Researcher: A loop methionine sits at the heart of this site on Mycoplasma genitalium dihydrofolate reductase, and a 78-residue helical minibinder gathers around it.

The target is: MLIAIWAMTQEGLIGNNNTLPWMIKQELAHFKKTTLFQALLMGRKTYESLPKVFEKRTIFLLSKDQNYRFEEKGSEVKVINDFWPLIKSYQANKEKDLFICGGKSVYEQTINECDQLIVSIIKKKYKGDQFLKVDLSKFVLNEVVEFEEFNVNYYRKKQQ

The starting binder is: MTLAEILTERLRRVVRAGGSTEVSNAFERFMRAKAERRRGLPPTRAEERQDDRDIQLLYEAAQANGFTQSEFIDFLLE

Here is the predicted structure of the unmutated complex.
């Protein structure tokens, strides 16, 4: 299955100067726990921002630079230059999950192909320069898990 | 030294150099809370709210002083 996971404010803010505008320990712990032992797809900037404590994943790192040198962070890394073959492979196999972890361009191109969305909604307002606009009309909200500083909304794709 | 110890000492130097009582108090509160969690003492909701306030203040101070986001998250979650 394809699963997109991200955090945003109610206004859709996801970043400021290539970093998170917020620092919420429980939201980071949610991401860490949810993605442990999973296959992740992410862009280069997202990988470079990934903390070393996020170990034991398989990371498909999107880069068009064949000579890109990356810092090893305790997870297996496979560099790819096109994510479409990977996405189609996981669409065809219902027994394995691929987590879409950004950035903005990757989310915008792939969300409509996802079977599930796991979305943290940050309650406070923050300043920033990166926004994600998504059309959720093809998804149904299945569960909400509440935290002090954010909620986690679990969406499934509508059956039609 | 472990990565956590290295990052903690770097942040302690940033906090001391800044001269802010507010930031210094946030650092000491957070380090006490972190030690309590390592000993298996769960936080109260009020302690979680205080941690959230302290973390945000420390994150802003760290970013102003050359910490990357990944370094701060490693400090935070180690």
């Amino acid at each position: 299955m394809l699963i997109a996971i991200w955090a945003m404010t109610q206004e859709g803010l996801i970043g400021n100067n290539n970093t998170l505008p917020w620092m919420i320990k429980q939201e980071l712990a949610h991401f860490k726990k949810t993605t442990l032992f999973q296959a992740l797809l992410m862009g280069r900037k997202t990988y470079e921002s990934l903390p070393k404590v996020f170990e034991k994943r398989t990371i498909f790192l999107l880069s068009k630079d064949q000579n890109y040198r990356f810092e090893e962070k305790g997870s297996e890394v496979k560099v790819i230059n096109d994510f479409w073959p990977l996405i189609k492979s996981y669409q065809a196999n219902k027994e394995k999950d691929l987590f879409i972890c950004g950035g903005k361009s990757v989310y915008e191109q792939t969300i409509n192909e996802c079977d599930q969305l796991i979305v943290s909604i940050i309650k406070k307002k923050y300043k920033g320069d990166q926004f994600l606009k998504v059309d959720l009309s093809k998804f149904v909200l299945n569960e909400v898990v509440e935290f002090e500083e954010f909620n986690v909304n679990y969406y499934r794709k509508k059956q039609q | 030294m472990t990565l956590a110890e290295i990052l903690t000492e770097r942040l302690r130097r940033v906090v001391r150099a800044g001269g802010s009582t507010e930031v210094s108090n946030a650092f000491e509160r957070f380090m006490r809370a972190k030690a309590e969690r390592r000993r298996g003492l769960p936080p109260t909701r009020a302690e979680e709210r205080q941690d959230d306030r302290d973390i945000q203040l420390l994150y802003e101070a760290a970013q102003a002083n050359g910490f990357t986001q990944s370094e701060f998250i490693d400090f935070l979650l180690e």

Modeller: That is target M23, met by binder helices 3 and 4. None of these binders has been made or assayed, so structures and outcomes alike are predictions. Each trial mutates the parent, the best binder so far.

Researcher: Take L3E+Y59L+D74E. Binder L3 in helix 1 touches target K52. Y59 in helix 3 hydrogen-bonds to the target's L20 backbone and lies against W22 and M23. D74 in helix 4 meets target P51 and bonds to the K52 and V53 backbone.

Modeller: Predicted binding is about unchanged, so the parent stays. E3 forms a salt bridge with target K52 and E74 keeps the backbone bonds, while L59 retains only target M23. These effects may cancel.

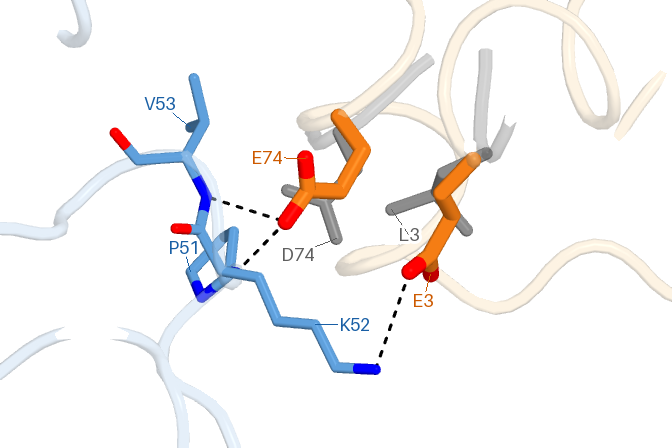
D74E and L3E beside target P51, K52 and V53, with old side chains gray, new ones orange and target residues blue. Each close-up shows one of several predicted models, with close polar atoms joined by dashes; the text follows the consensus of the predictions, so the two can differ.

Researcher: What about G18V+V23L+N25D+S70A? Only S70, in helix 4, has a steady partner, target S49.

Modeller: There is little predicted change. A70 touches target S49 and P51, and the other mutations, in helices 1 and 2, stay off the interface. The serine hydroxyl seems dispensable.

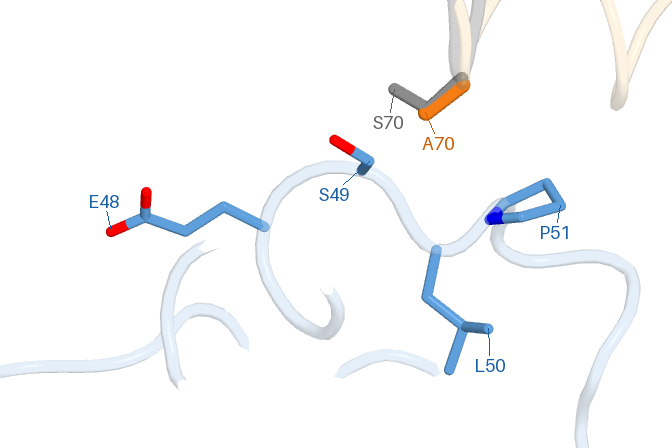
S70A beside target E48, S49, L50 and P51.

Researcher: Y59Q+S70L replaces the tyrosine on target L20, W22 and M23, and the serine on target S49.

Modeller: It brings a large predicted loss, with no reliable placement of the binder. Losing the ring or crowding position 70 could be responsible.

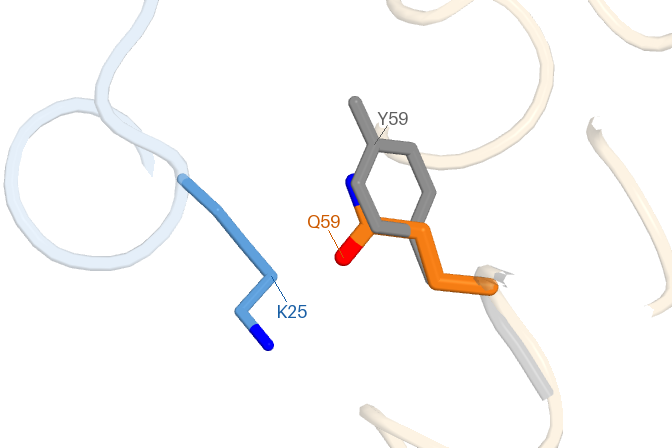
Y59Q with target K25, the old binder overlaid on the new pose.

Researcher: And L41Q+S70A? L41 is a loop residue away from the interface, while S70 rests on target S49.

Modeller: Predicted binding holds level. A70 only grazes target S49, L50 and P51. Binder Q56 loses its hydrogen bonds to the target's P21 and M23 backbone, with no evident net cost.

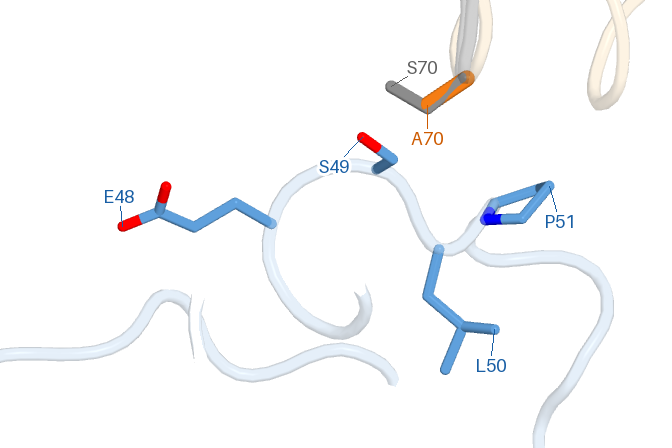
S70A with target E48 through P51.

Researcher: E48T+Y59L alters helix 3, where binder E48 brushes target Q26 and Y59 lies along the target's M23 loop.

Modeller: This variant is predicted to bind far more weakly, and its pose is uncertain. Leucine lacks tyrosine's ring and hydroxyl, but Y59L is tolerated alongside L3E+D74E, so the accompanying mutations apparently matter.

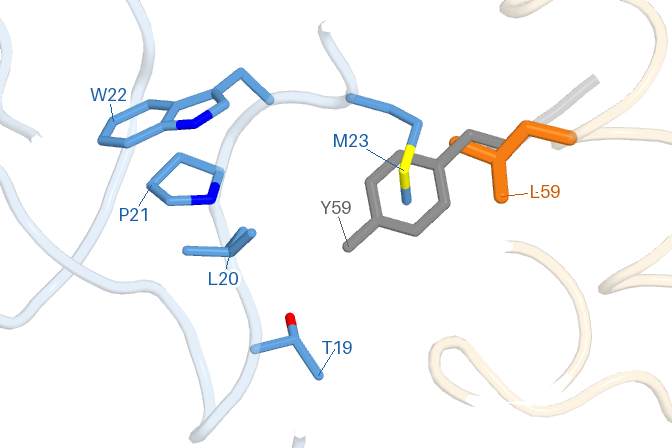
Y59L beside target T19 through M23.

Researcher: How does P42T+E47Q+S70A+L77M fare? P42 in a loop and E47 in helix 3 lack steady partners. S70 touches target S49, and L77 in helix 4 touches target K25, V53 and F54.

Modeller: It gives a predicted gain and becomes the parent. A70 stays on target S49, while M77 trades target F54 for the helical L28 and A29. Flexible methionine may suit this hydrophobic patch, though the trial does not isolate it.

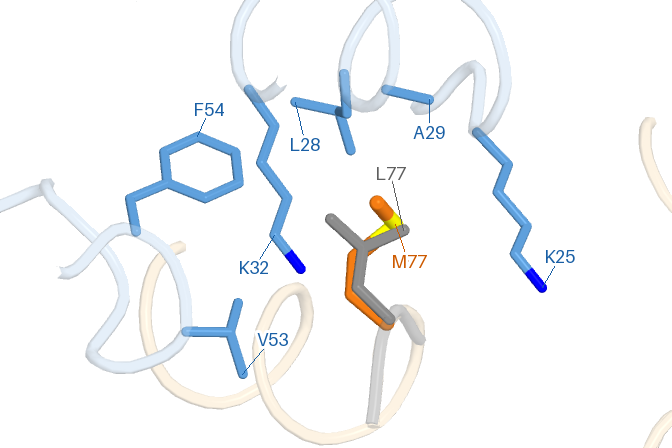
L77M among target K25, L28, A29, V53 and F54.

Researcher: Consider D52N+D74Y+M77L. D52 in helix 3 sits against the like-charged target E149, D74 bonds to the target's K52 and V53 backbone, and M77 covers target K25, L28, A29 and V53.

Modeller: The result is a slight predicted loss. Y74 still touches its partners but forfeits the hydrogen bonds, and L77 keeps only target L28 and V53. That may outweigh any repulsion relieved by N52.

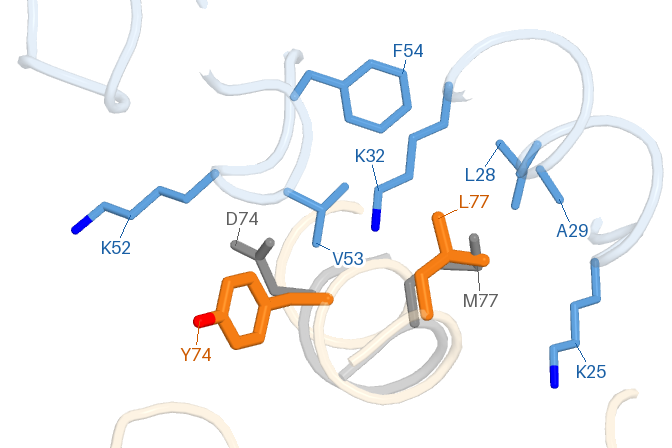
M77L and D74Y near target L28, A29, K52 and V53.

Researcher: Q69T+L76W changes helix 4. Q69 touches target T19 and bonds to the L20 backbone, and L76 lies on target M23 and K25.

Modeller: A large predicted loss follows. T69 keeps those contacts and W76 adds target I24 and L28, but in helix 3, binder R49, I55 and Q56 lose interactions with target E148, M23 and P21 respectively. The bulky tryptophan may unseat that helix.

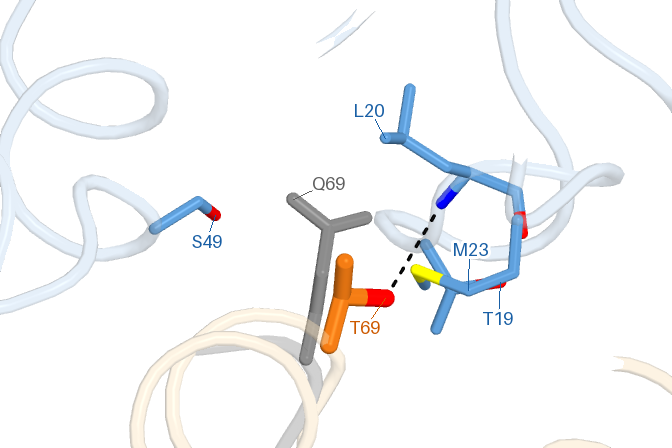
Q69T beside target T19, L20, M23 and S49.

Researcher: What of A70S+M77F, with A70 on target S49 and M77 on the target's L28 patch?

Modeller: It is predicted to bind about as tightly as the parent. S70 adds target P51 and F77 adds target K32 and F54, while binder R49 loses its salt bridge to target E148. Wider contact apparently brings no net benefit.

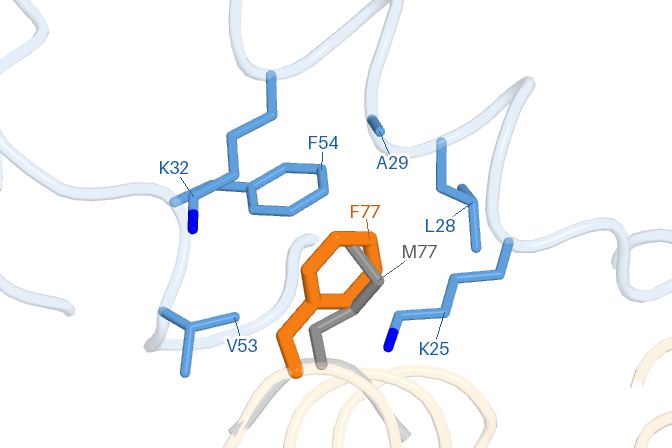
M77F among target L28, A29, K32 and F54.

Researcher: Y59M+D74E changes side chains that bond to the target backbone, the former at L20 and the latter at K52 and V53.

Modeller: The binder is predicted to bind much more weakly, with no trustworthy pose. Since D74E is tolerated in the first trial, replacing tyrosine with methionine is the likelier cause.

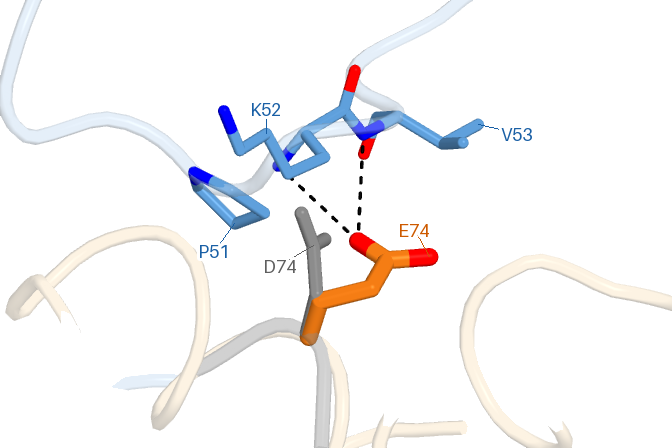
D74E beside target P51, K52 and V53.

Researcher: And E48L+I55L+M77F? Binder E48 grazes target Q26, I55 in helix 3 touches target M23, and M77 occupies the target's L28 patch.

Modeller: That is a predicted loss. L48 has no steady partner, L55 keeps target M23, and F77 again adds target K32 and F54. The helix 3 mutations seem the likelier cause, but the contacts do not show why.

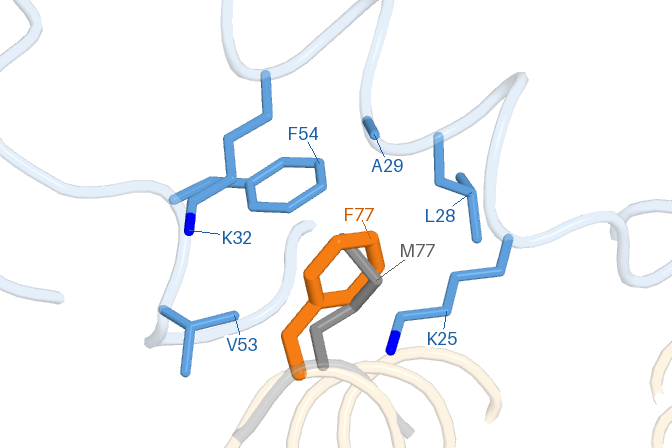
M77F near target K25, L28, K32 and F54.

Researcher: In G18I+E78G, G18 in helix 1 is off the interface, and the terminal E78 just brushes target V53.

Modeller: The pair is predicted to bind more tightly and is carried forward. Neither position changes partners, though binder M77 shifts from target K25 toward F54. Replacing glycine may steady helix 1, or the terminus may settle more freely; the contacts leave this open.

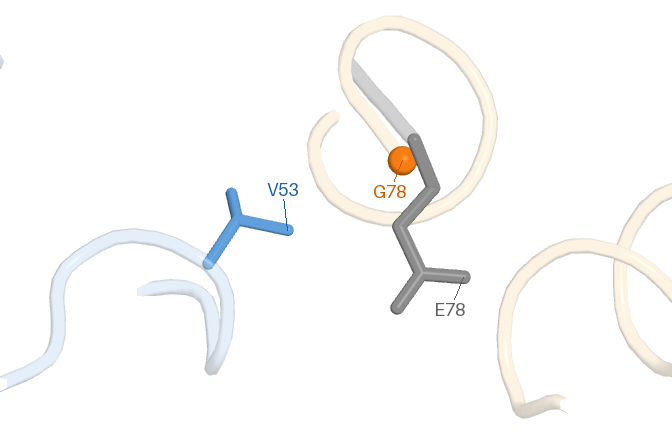
E78G beside target V53.

Researcher: What about A4L+A70S+M77F? A4 in helix 1 has no partner, A70 touches target S49, and M77 now lies on target L28, A29 and F54.

Modeller: It is predicted to bind slightly more weakly. L4 and S70 change no partners, and F77 adds target K25 and K32. Binder R37 also approaches target K25, so repulsion between positive charges may contribute.

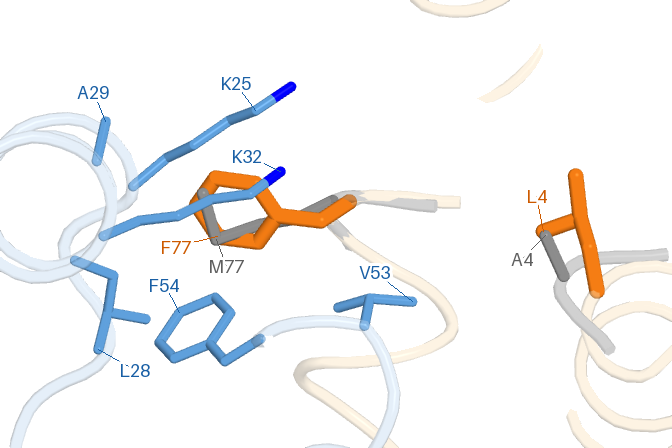
M77F and A4L, with target K25, L28, A29 and K32.

Researcher: In K34R+L41Q+D74E+M77F, K34 in helix 2 and L41 are off the interface. D74 holds the target's K52 and V53 backbone, and M77 its L28 patch.

Modeller: The prediction is essentially unchanged. E74 preserves the backbone bonds, suggesting that either acid serves, while F77 swaps target F54 for K25, K32 and V53.

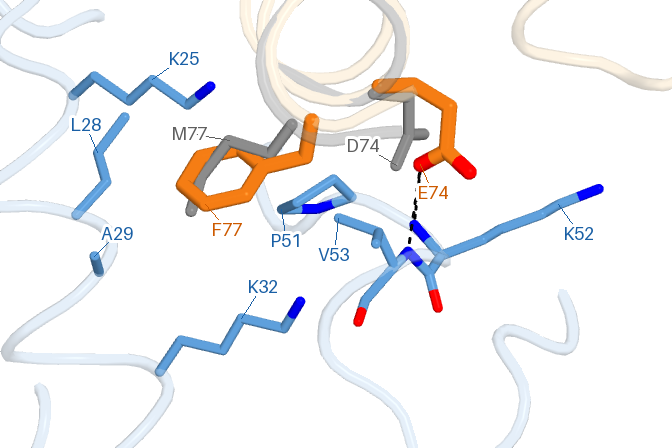
M77F and D74E near target L28, K32, K52 and V53.

Researcher: How about A70T+M77F, replacing the alanine on target S49 and the methionine on target L28, A29 and F54?

Modeller: This gives a predicted loss, although T70 bonds to the target's S49 backbone and touches P51. F77 makes the same swap, and binder R37 again nears target K25. That repulsion, or threonine's branching, may be the cost.

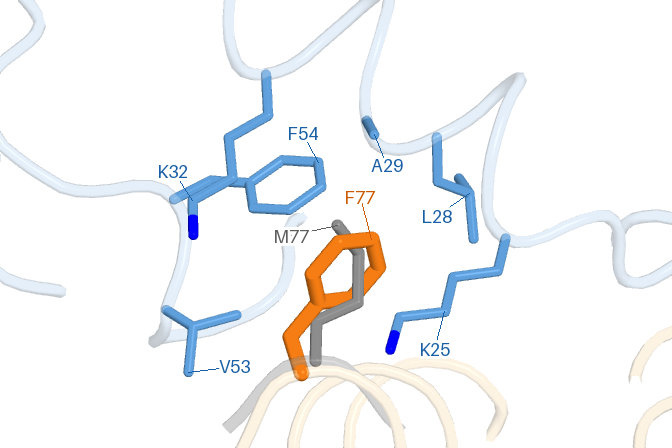
M77F among target K25, L28, A29, K32 and V53.

Researcher: Q56K+Y59I changes helix 3 neighbours on target W22. Q56 bonds to the target backbone at P21 and M23, and Y59 at L20.

Modeller: The predicted loss is large, and no dependable pose emerges. Lysine cannot accept a hydrogen bond as glutamine does, and isoleucine has no hydroxyl, so the hold on that loop probably fails.

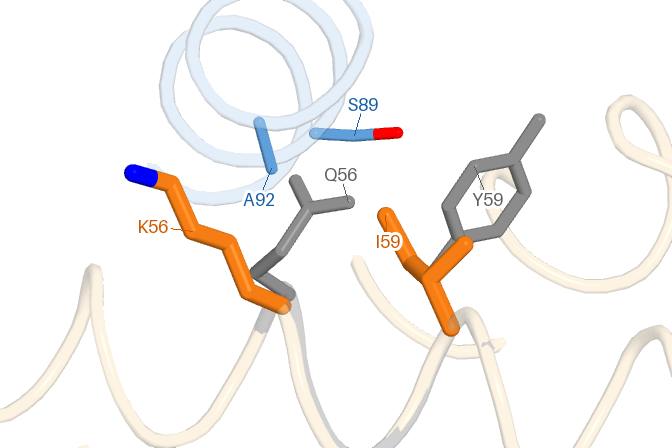
Y59I and Q56K with target S89 and A92, the old binder overlaid on the new pose.

Researcher: And R37E+R45K+D52N? In this parent, R37 in helix 2 and R45 in helix 3 lack steady partners, while D52 sits against target E149.

Modeller: With a predicted gain, this becomes the parent. E37 forms a salt bridge with target K25, K45 brushes target E148, and N52 touches target E149 without a like charge. Binder E48 also hydrogen-bonds to target Q26. Better charge matching is the likely reason, though no single mutation can take the credit.

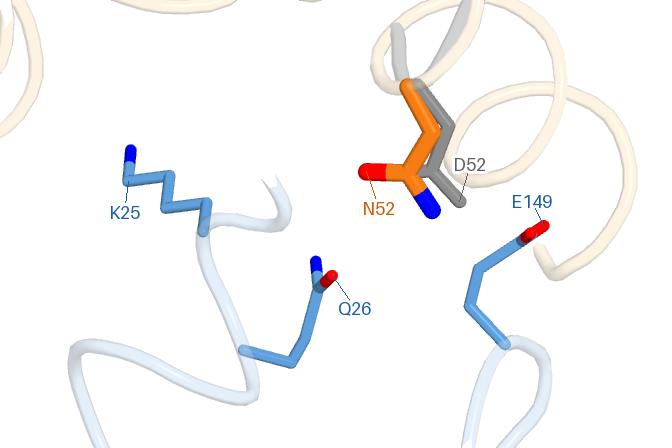
D52N with target K25, Q26 and E149.

Researcher: Which design ranks highest overall?

Modeller: That one, which carries G18I+R37E+P42T+R45K+E47Q+D52N+S70A+L77M+E78G. It has a confidently modelled interface and is predicted to bind far more tightly than the start.

Its sequence is: MTLAEILTERLRRVVRAIGSTEVSNAFERFMRAKAEERRGLTPTKAQERQDNRDIQLLYEAAQANGFTQAEFIDFLMG

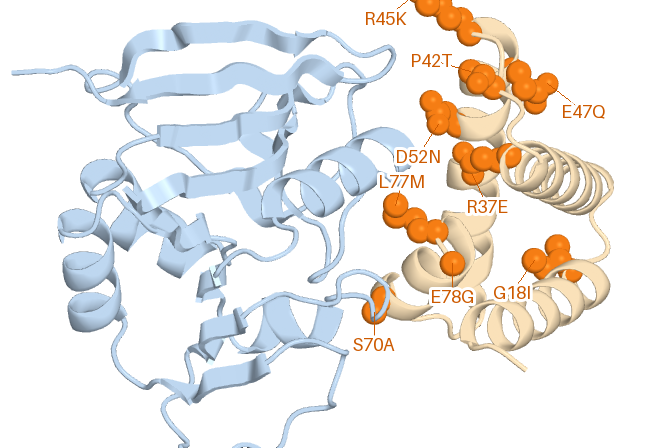
The whole final complex, target pale blue and binder pale orange, with side chains that differ from the start as orange spheres.

Researcher: What does this target want from a binder?

Modeller: The predictions favor hydrophobic side chains around target M23, supplied by binder I55, F72, I73 and L76. They also favor hydrogen bonds to the target's loop backbone: binder Q56, Y59 and Q69 along target L20 to M23, and an acid at binder position 74 for target K52 and V53.

A small residue at binder position 70 suits target S49, and methionine at 77 suits target L28 and A29, where no phenylalanine variant improves on it. At the rim, the favored combination puts an acid at binder position 37 opposite target K25 and a neutral amide at 52 beside target E149.

With the caution that these mutations come in groups, the predictions argue against like charges across the interface, extra bulk at binder positions 70 and 76, and replacing binder Y59, which usually accompanies a large predicted loss.